# An antibody Fv against a Chloroflexota helix-turn-helix regulator

The starting design is an antibody Fv set against a helix-turn-helix transcriptional regulator from unclassified Chloroflexota, possibly a single domain of that protein.

Target sequence: MVRTDDARLEQRVQHRGMDEVPVPSSRKREVLELVAAGYATKQIAARLGISTAAVDKHLRQLFRRYGVPNRAALVGAAYRRAHIA

Starting design: VH: QVQLKESGPGLVAPSQSLSITCTVSGLSLTSFNVNWVRQPPGKGLEWLGMIWANGSTSYNSTLKSRLSISKDNSKSQIFLKMNSLQTIDDARYYCVREDPRREPEAYWGQGTLVTVSA VL: QAVVTQESALTTSPGETVTLTCRSSTGASIKDYDVNWVQEKPDHLFTGLIGADNNRVPGVPARFSGSLIGDKAALTITGAQTEDEAIYFCALYYIDSWVFGGGTKLTVL

In silico complex, binder last:
Amino acid sequence: MVRTDDARLEQRVQHRGMDEVPVPSSRKREVLELVAAGYATKQIAARLGISTAAVDKHLRQLFRRYGVPNRAALVGAAYRRAHIA
Amino acid sequence: QVQLKESGPGLVAPSQSLSITCTVSGLSLTSFNVNWVRQPPGKGLEWLGMIWANGSTSYNSTLKSRLSISKDNSKSQIFLKMNSLQTIDDARYYCVREDPRREPEAYWGQGTLVTVSA
Amino acid sequence: QAVVTQESALTTSPGETVTLTCRSSTGASIKDYDVNWVQEKPDHLFTGLIGADNNRVPGVPARFSGSLIGDKAALTITGAQTEDEAIYFCALYYIDSWVFGGGTKLTVL
């Protein structure tokens, strides 16, 4: 990406921690929203009808996508990017 | 094109420290994770550790007492430091970037050869 | 901890379909890991092929695909070409660590 006009402004915002991170897919988005709401892994698994191992896999993928190692940092990063409300 | 290039000392004396710099062009280091991986001659791959986009680090548990990974976002550089090198540490060392747009996809540098010589 | 096992060597011919496999020997179902596939060609050239959820890395030929077969992750090359002769590693991501398999040497006659 290049630019020093409106694209520059968008890139400055991206470089200040709002870099291009795709909005998660439907299932990962559901997991992210429930984590942000304070649900534990077992509660998320029950609510979504999937195993706790599947929830943990989604969480690990979310951590890597957002570049953070834990839940608290994940929620913060997703809020900063307006990926959750 | 995003590119990664490792730069290291080549030859290191036993018991000395190794420092390798990975220079990344194309994207900001605040947006992706970078891993360090090595391959000893004629052998497979060994993950050394990673630095997360937010600056946190994770290390291979068997090596963590000798490793330090850091970065300088303004210079687009990631640093690997390893202490107390021995001949078992002979390897080609790679930095490997994860693409956040596809989870998780790895883009490899060319690697830099490190030989520990008596 | 996790030990990742791959075939040491496989031989195929141009045009044939070949499948390489990757398994963990230490318990958790392979579906619970993120599995990546990486190709090593001569002069230490590493190229990512398959990322998480079996997504093909952009630019990788469509003949490469990832899948699950039973308790194993699989890399399938549909219509192998001579340039596919290489070493193929799988890597499993669990918790905060990558663990690599020993690699499969693929020979294409």

Numbering is sequential along each chain. Binder residues are labelled VH or VL, and unlabelled residues are the target's. All structures and effects on binding here come from computation, not experiment.

VL lies along the helical stretch bearing Lys57, Arg60 and Gln61, while CDR-H2 covers the loop from Gly67 to Pro69. The chains meet around Arg64. Each variant is built on, and compared with, the incumbent, the best design up to that point.

## The CDR3 loops

The first variant puts phenylalanine in place of VH Ala106, which has no steady contact, and glycine in place of VL Ile95, which grazes Arg60. Predicted affinity increases, and this becomes the incumbent. The pose shifts, but neither position gains a contact, so the cause is unclear.

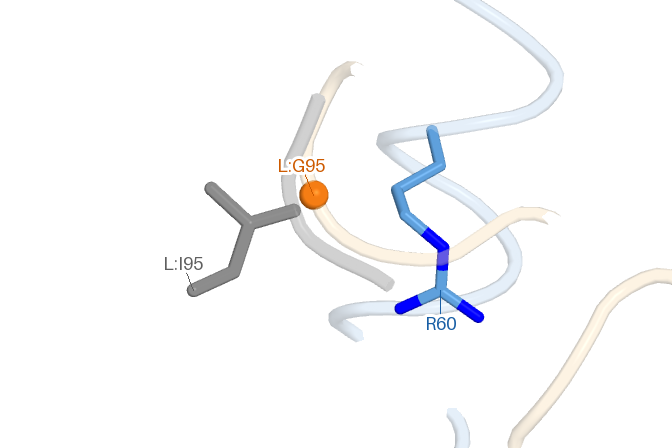
Glycine in place of VL Ile95 near Arg60, with the old side chain gray, the new one orange and target residues blue. Dashes in these pictures mark polar contacts in a single prediction; some don't hold up in repeat predictions, and the text doesn't count them.

Next come glutamate in place of VH Asp99, which has no stable contact, and tryptophan in place of VH Pro100, which rests on Arg65. Predicted binding is about the same, so the incumbent stays. The tryptophan lies against Glu20, Val21 and Pro22 instead, perhaps trading one patch for an equivalent one.

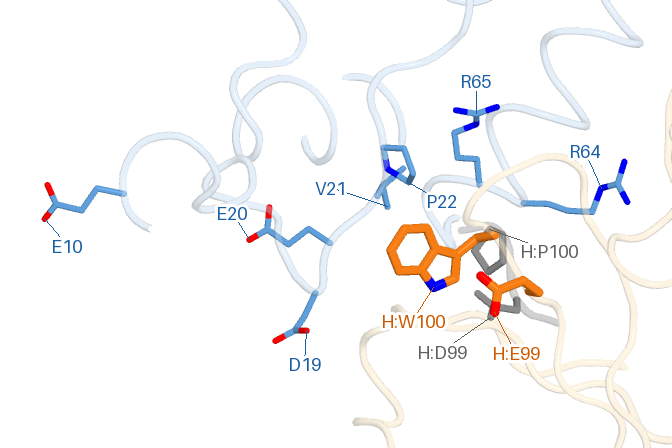
Tryptophan in place of VH Pro100 and glutamate in place of VH Asp99, with Glu20, Val21, Pro22 and Arg65.

Methionine in place of VH Arg101, which contacts Glu20 and Pro22, is paired with glycine in place of VH Pro104, which brushes Arg64. Predicted binding is stronger, and both carry forward. Methionine keeps the Pro22 contact, while Arg64 gains packing from VH Glu98 and a salt bridge from VL Asp34. A more flexible loop with less positive charge may suit this basic surface.

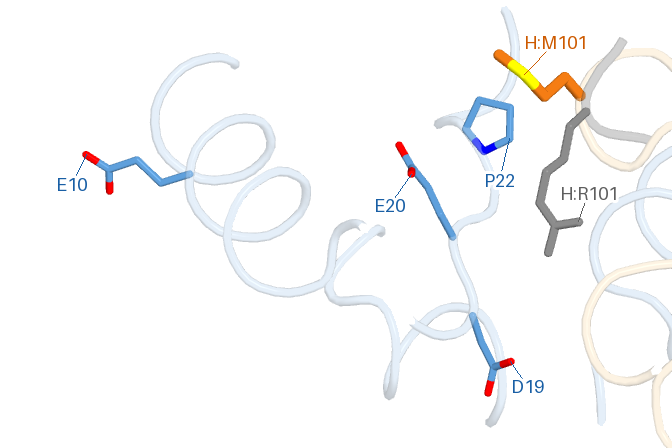
Methionine in place of VH Arg101, with Glu20 and Pro22.

## The VL aspartates

VL Asp34 pairs with Arg64, and VL Asp53 pairs with Lys28 and hydrogen-bonds to Gln61. With glycine in place of VL Asp34 and lysine in place of VL Asp53, predicted affinity decreases sharply, and the variant is dropped. No reliable binding arrangement emerges, plausibly because two salt bridges vanish and a positive charge now faces Lys28.

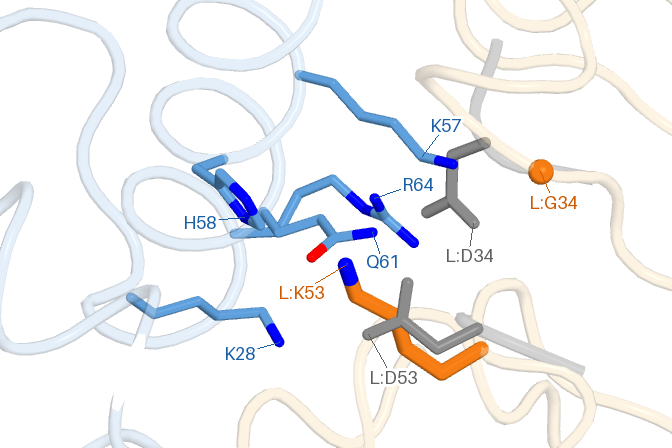
Glycine in place of VL Asp34 and lysine in place of VL Asp53, overlaid on the earlier pose with Lys28, Gln61 and Arg64.

Another variant has glycine in place of VL Asp53 and glutamine in place of VL Asp32, which touches Ala53 and bonds to Arg60 through its backbone. Predicted binding is weaker, and neither is kept. The backbone bond survives, but the Ala53, Lys28 and Gln61 contacts of these positions go, as does a bond from VH Thr30 to Asp19. Losing negative charge again looks costly.

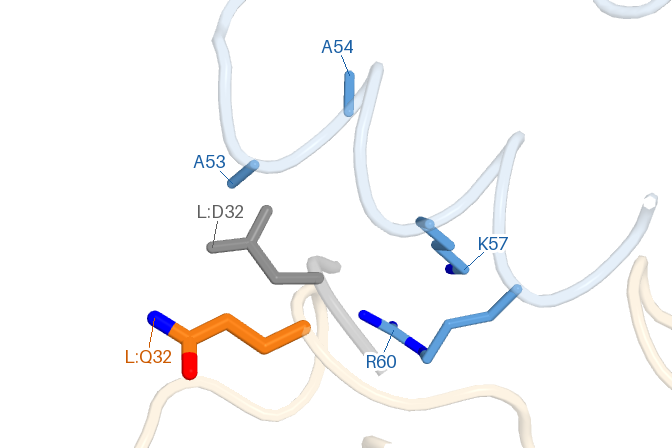
Glutamine in place of VL Asp32, with Ala53, Lys57 and Arg60.

## CDR-H2 and the Gly67 loop

VH Asn54 shares a backbone hydrogen bond with Gly67 and leans on Val68, while VH Gly104 skims Arg64. Serine in place of VH Asn54 and lysine in place of VH Gly104 make predicted binding much weaker, and the incumbent stands. Serine preserves both contacts and adds a bond to Gly67, though VL Asp32 leaves Ala53. Suspicion falls on the lysine, a positive charge beside Arg64.

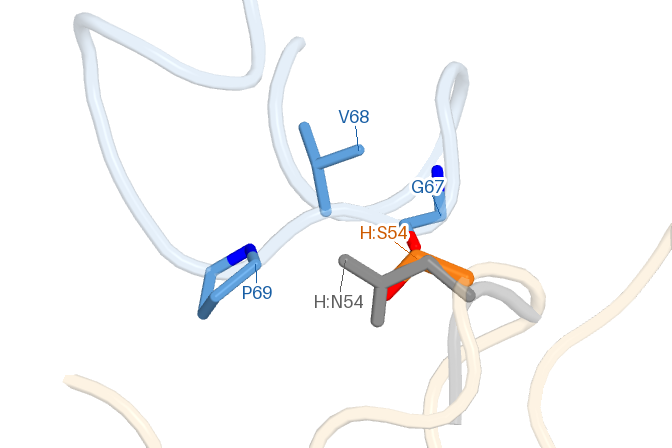
Serine in place of VH Asn54, with Gly67, Val68 and Pro69.

Arginine in place of VH Asn54 is then combined with histidine in place of VH Ser56, which sits against Pro69. Predicted affinity decreases steeply, so both are discarded. Histidine still meets Pro69, but the arginine approaches Arg80, VH Ala53 loses its hold on Gly67, and the VH Thr30 bond to Asp19 breaks. Repulsion and crowding may both contribute.

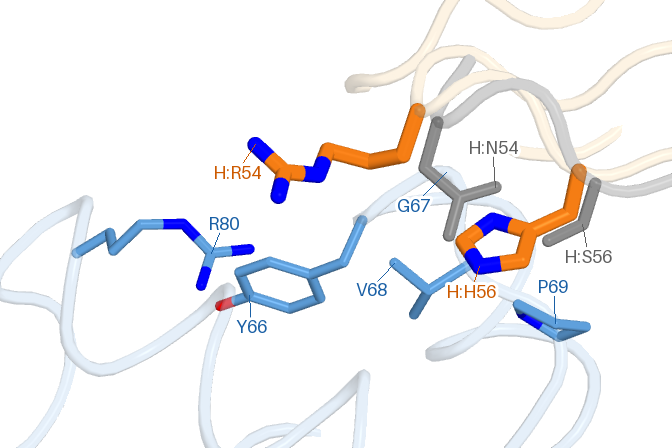
Arginine in place of VH Asn54 and histidine in place of VH Ser56, with Gly67, Val68, Pro69 and Arg80.

## The surface from Arg60 to Tyr66

This variant has histidine in place of VL Tyr93, which lies against Arg60 and Arg64, and glycine in place of VL Tyr94, which contacts Arg60. Predicted affinity is essentially unchanged, and the incumbent remains. Histidine retains both contacts and hydrogen-bonds to Arg64, possibly offsetting glycine's scant contact and the loss of the VH Thr30 bond.

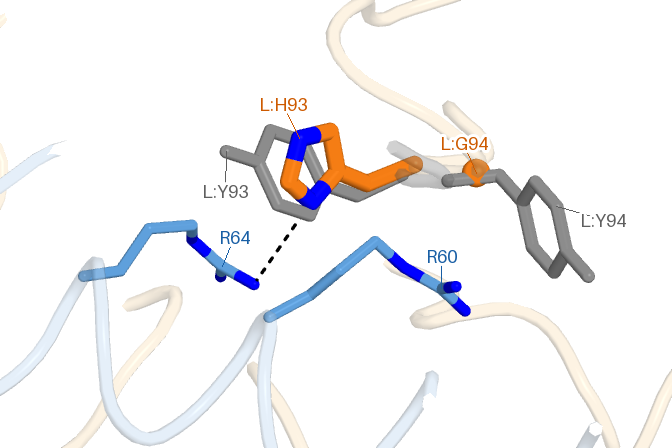
Histidine in place of VL Tyr93 and glycine in place of VL Tyr94, with Arg60 and Arg64 and the old binder overlaid on the new pose.

In the incumbent, VH Pro100 only grazes Val21, Pro22 and Arg65, and VH Glu105 makes no lasting contact. With leucine in place of VH Pro100 and aspartate in place of VH Glu105, predicted affinity increases, giving a new incumbent. In a shifted pose, leucine nestles against Arg65, Tyr66 and Gly67, and VH Met101 packs against Arg65 and bonds to it through its backbone. These gains seem to outweigh the lost contacts of VH Thr30 with Asp19 and VH Glu103 with Gln61.

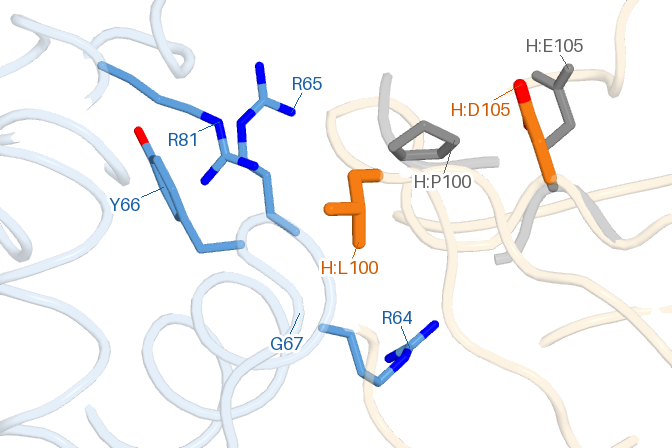
Leucine in place of VH Pro100 and aspartate in place of VH Glu105, with Arg65, Tyr66 and Gly67 and the old binder overlaid on the new pose.

Histidine in place of that VH Leu100 comes with methionine in place of VH Leu27, which brushes Ala7. Predicted binding is weaker, and the variant is set aside. The pose moves, methionine has no steady partner, and histidine merely skims Glu20, Pro22 and Arg65. VH Met101 loses its grip on Arg65, suggesting that the polar ring seats the loop less well.

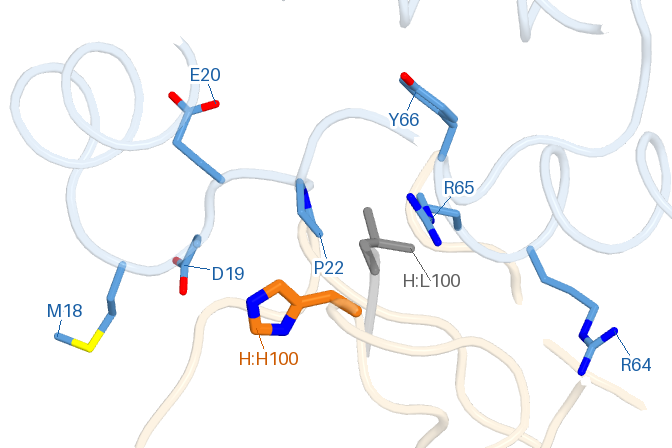
Histidine in place of VH Leu100, with Glu20, Pro22 and Arg65.

## The VH centre and its neighbours

VH Trp52 spans Phe63, Arg64, Gly67, Val68 and Pro69. Leucine in place of VH Trp52, with proline in place of VH Leu100 beside Tyr66, leaves predicted binding far weaker and is not adopted. The complex cannot be modelled with confidence. Earlier designs docked with this proline, so losing the broad indole ring is the likelier cause.

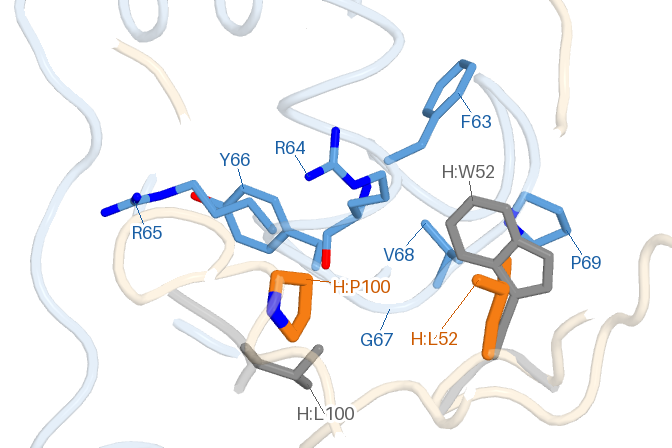
Leucine in place of VH Trp52 and proline in place of VH Leu100, overlaid on the earlier pose with Phe63 through Pro69.

The next pair is aspartate in place of VH Asn33, which hydrogen-bonds to the Arg64 backbone, and serine in place of VH Tyr107, which has no steady contact. Predicted affinity decreases greatly, and the incumbent holds. No dependable pose is found. Aspartate cannot donate a hydrogen bond to a backbone carbonyl as asparagine can, though the serine might also unsettle CDR-H3.

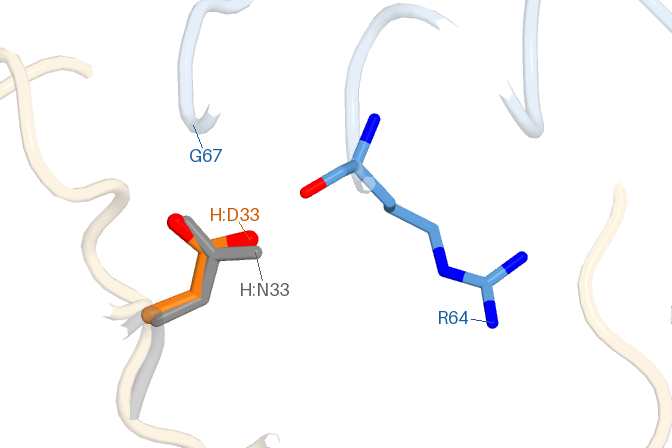
Aspartate in place of VH Asn33, overlaid on the earlier pose with Arg64 and Gly67.

Phenylalanine in place of VH Leu100, at Arg65 to Gly67, accompanies proline in place of VL Tyr94, at Arg60. Predicted binding is weaker, and both are left behind. The pose shifts, phenylalanine exchanges Tyr66 for Val21, and proline hardly reaches Arg60. VH Met101 again lets go of Arg65, hinting that leucine's shape matters as well as its hydrophobicity.

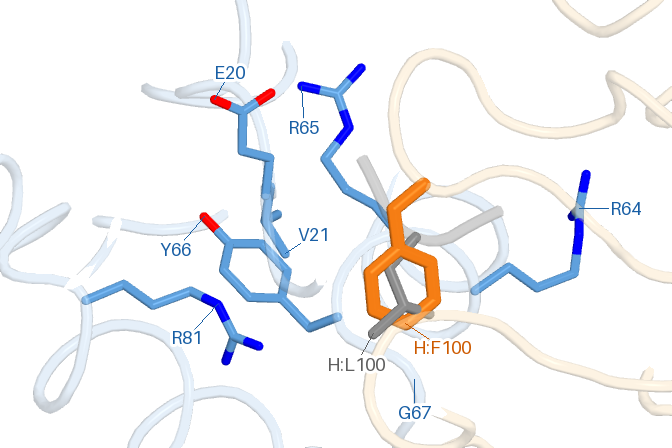
Phenylalanine in place of VH Leu100, with Val21, Arg65, Tyr66 and Gly67.

Tyrosine in place of VH Asn33 and phenylalanine in place of VL Tyr93 alter two residues that contact Arg64, the latter also touching Arg60. Predicted affinity decreases markedly, and the variant is dropped. Again no trustworthy pose results. Phenylalanine removes only a hydroxyl, so a bulky ring displacing asparagine's hydrogen bond is the more plausible problem.

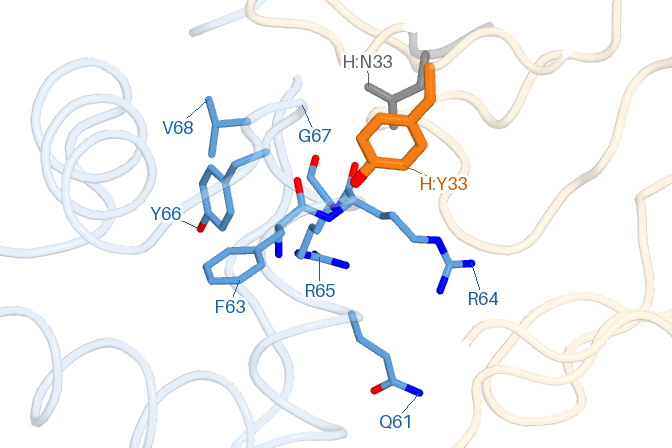
Tyrosine in place of VH Asn33, overlaid on the earlier pose with Phe63, Arg64 and Gly67.

Tyrosine in place of the wide-reaching VH Trp52 is tried with lysine in place of VH Met101, which touches Val21, Pro22, Arg65, Tyr66 and Arg81. Predicted binding is weaker, so the incumbent stays. In the altered pose, tyrosine covers Gly67 to Pro69 but misses Phe63 and Arg64, and lysine only brushes Arg65. The smaller ring and the added charge could each be responsible.

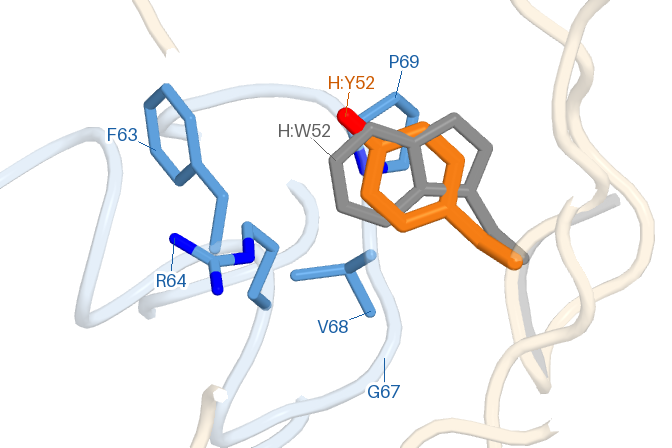
Tyrosine in place of VH Trp52, with Phe63, Arg64, Gly67, Val68 and Pro69.

## The CDR1 edges

Lysine in place of VH Leu27, near Ala7, joins leucine in place of VL Tyr33, whose backbone bonds to Lys57. Predicted affinity is about level, and neither is retained. The pose shifts, lysine finds no steady partner, leucine grazes Lys57 and Arg60, and VL Tyr94 stops packing against Arg60. These peripheral contacts appear to matter little.

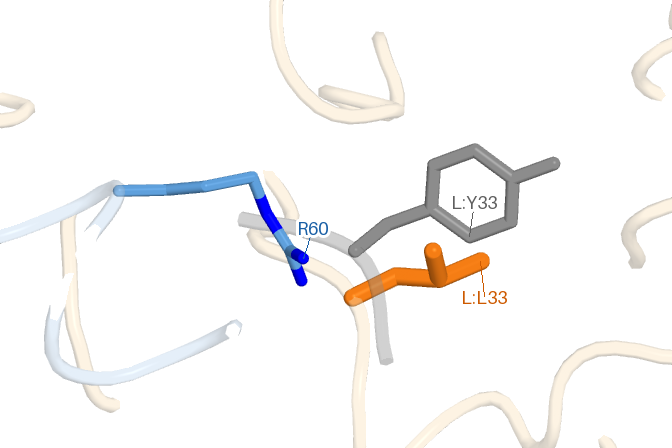
Leucine in place of VL Tyr33, with Arg60.

## What the predictions favor

The best design carries VH Leu100, Met101, Gly104, Asp105 and Phe106, plus VL Gly95. Its predicted binding is far stronger than the starting design's, with a confidently modelled interface.

Final design: VH: QVQLKESGPGLVAPSQSLSITCTVSGLSLTSFNVNWVRQPPGKGLEWLGMIWANGSTSYNSTLKSRLSISKDNSKSQIFLKMNSLQTIDDARYYCVREDLMREGDFYWGQGTLVTVSA VL: QAVVTQESALTTSPGETVTLTCRSSTGASIKDYDVNWVQEKPDHLFTGLIGADNNRVPGVPARFSGSLIGDKAALTITGAQTEDEAIYFCALYYGDSWVFGGGTKLTVL

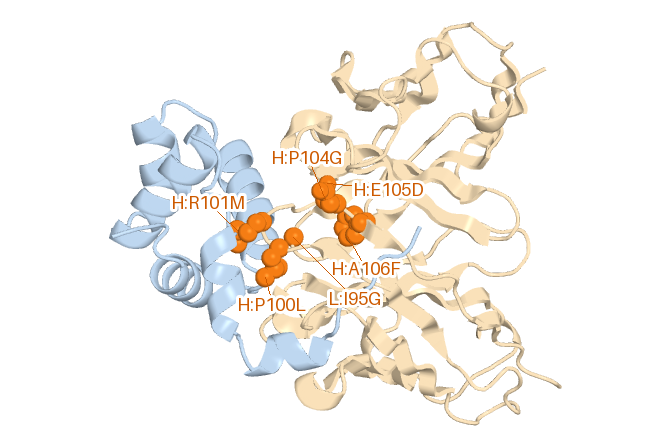
The whole final complex, with the target pale blue, the binder pale orange and side chains that differ from the start as orange spheres.

Mutations came in pairs, so individual preferences are inferred. The predictions favor carboxylates at VH 98 and 103 and VL 34 and 53, facing Arg64, Arg65 and Lys28. They also favor a broad tryptophan at VH 52 and a compact hydrogen-bond donor, asparagine, at VH 33. In CDR-H3, flexible nonpolar leucine and methionine at VH 100 and 101 suit the surface around Arg65 and Tyr66, with glycine at VH 104. VH 27 and VL 33 look more forgiving.

The things to avoid are new positive charges near the target's basic residues, removal of the VL aspartates, a smaller side chain at VH 52, and bulk that disturbs the backbone bonds to Arg64, Arg65 and Gly67.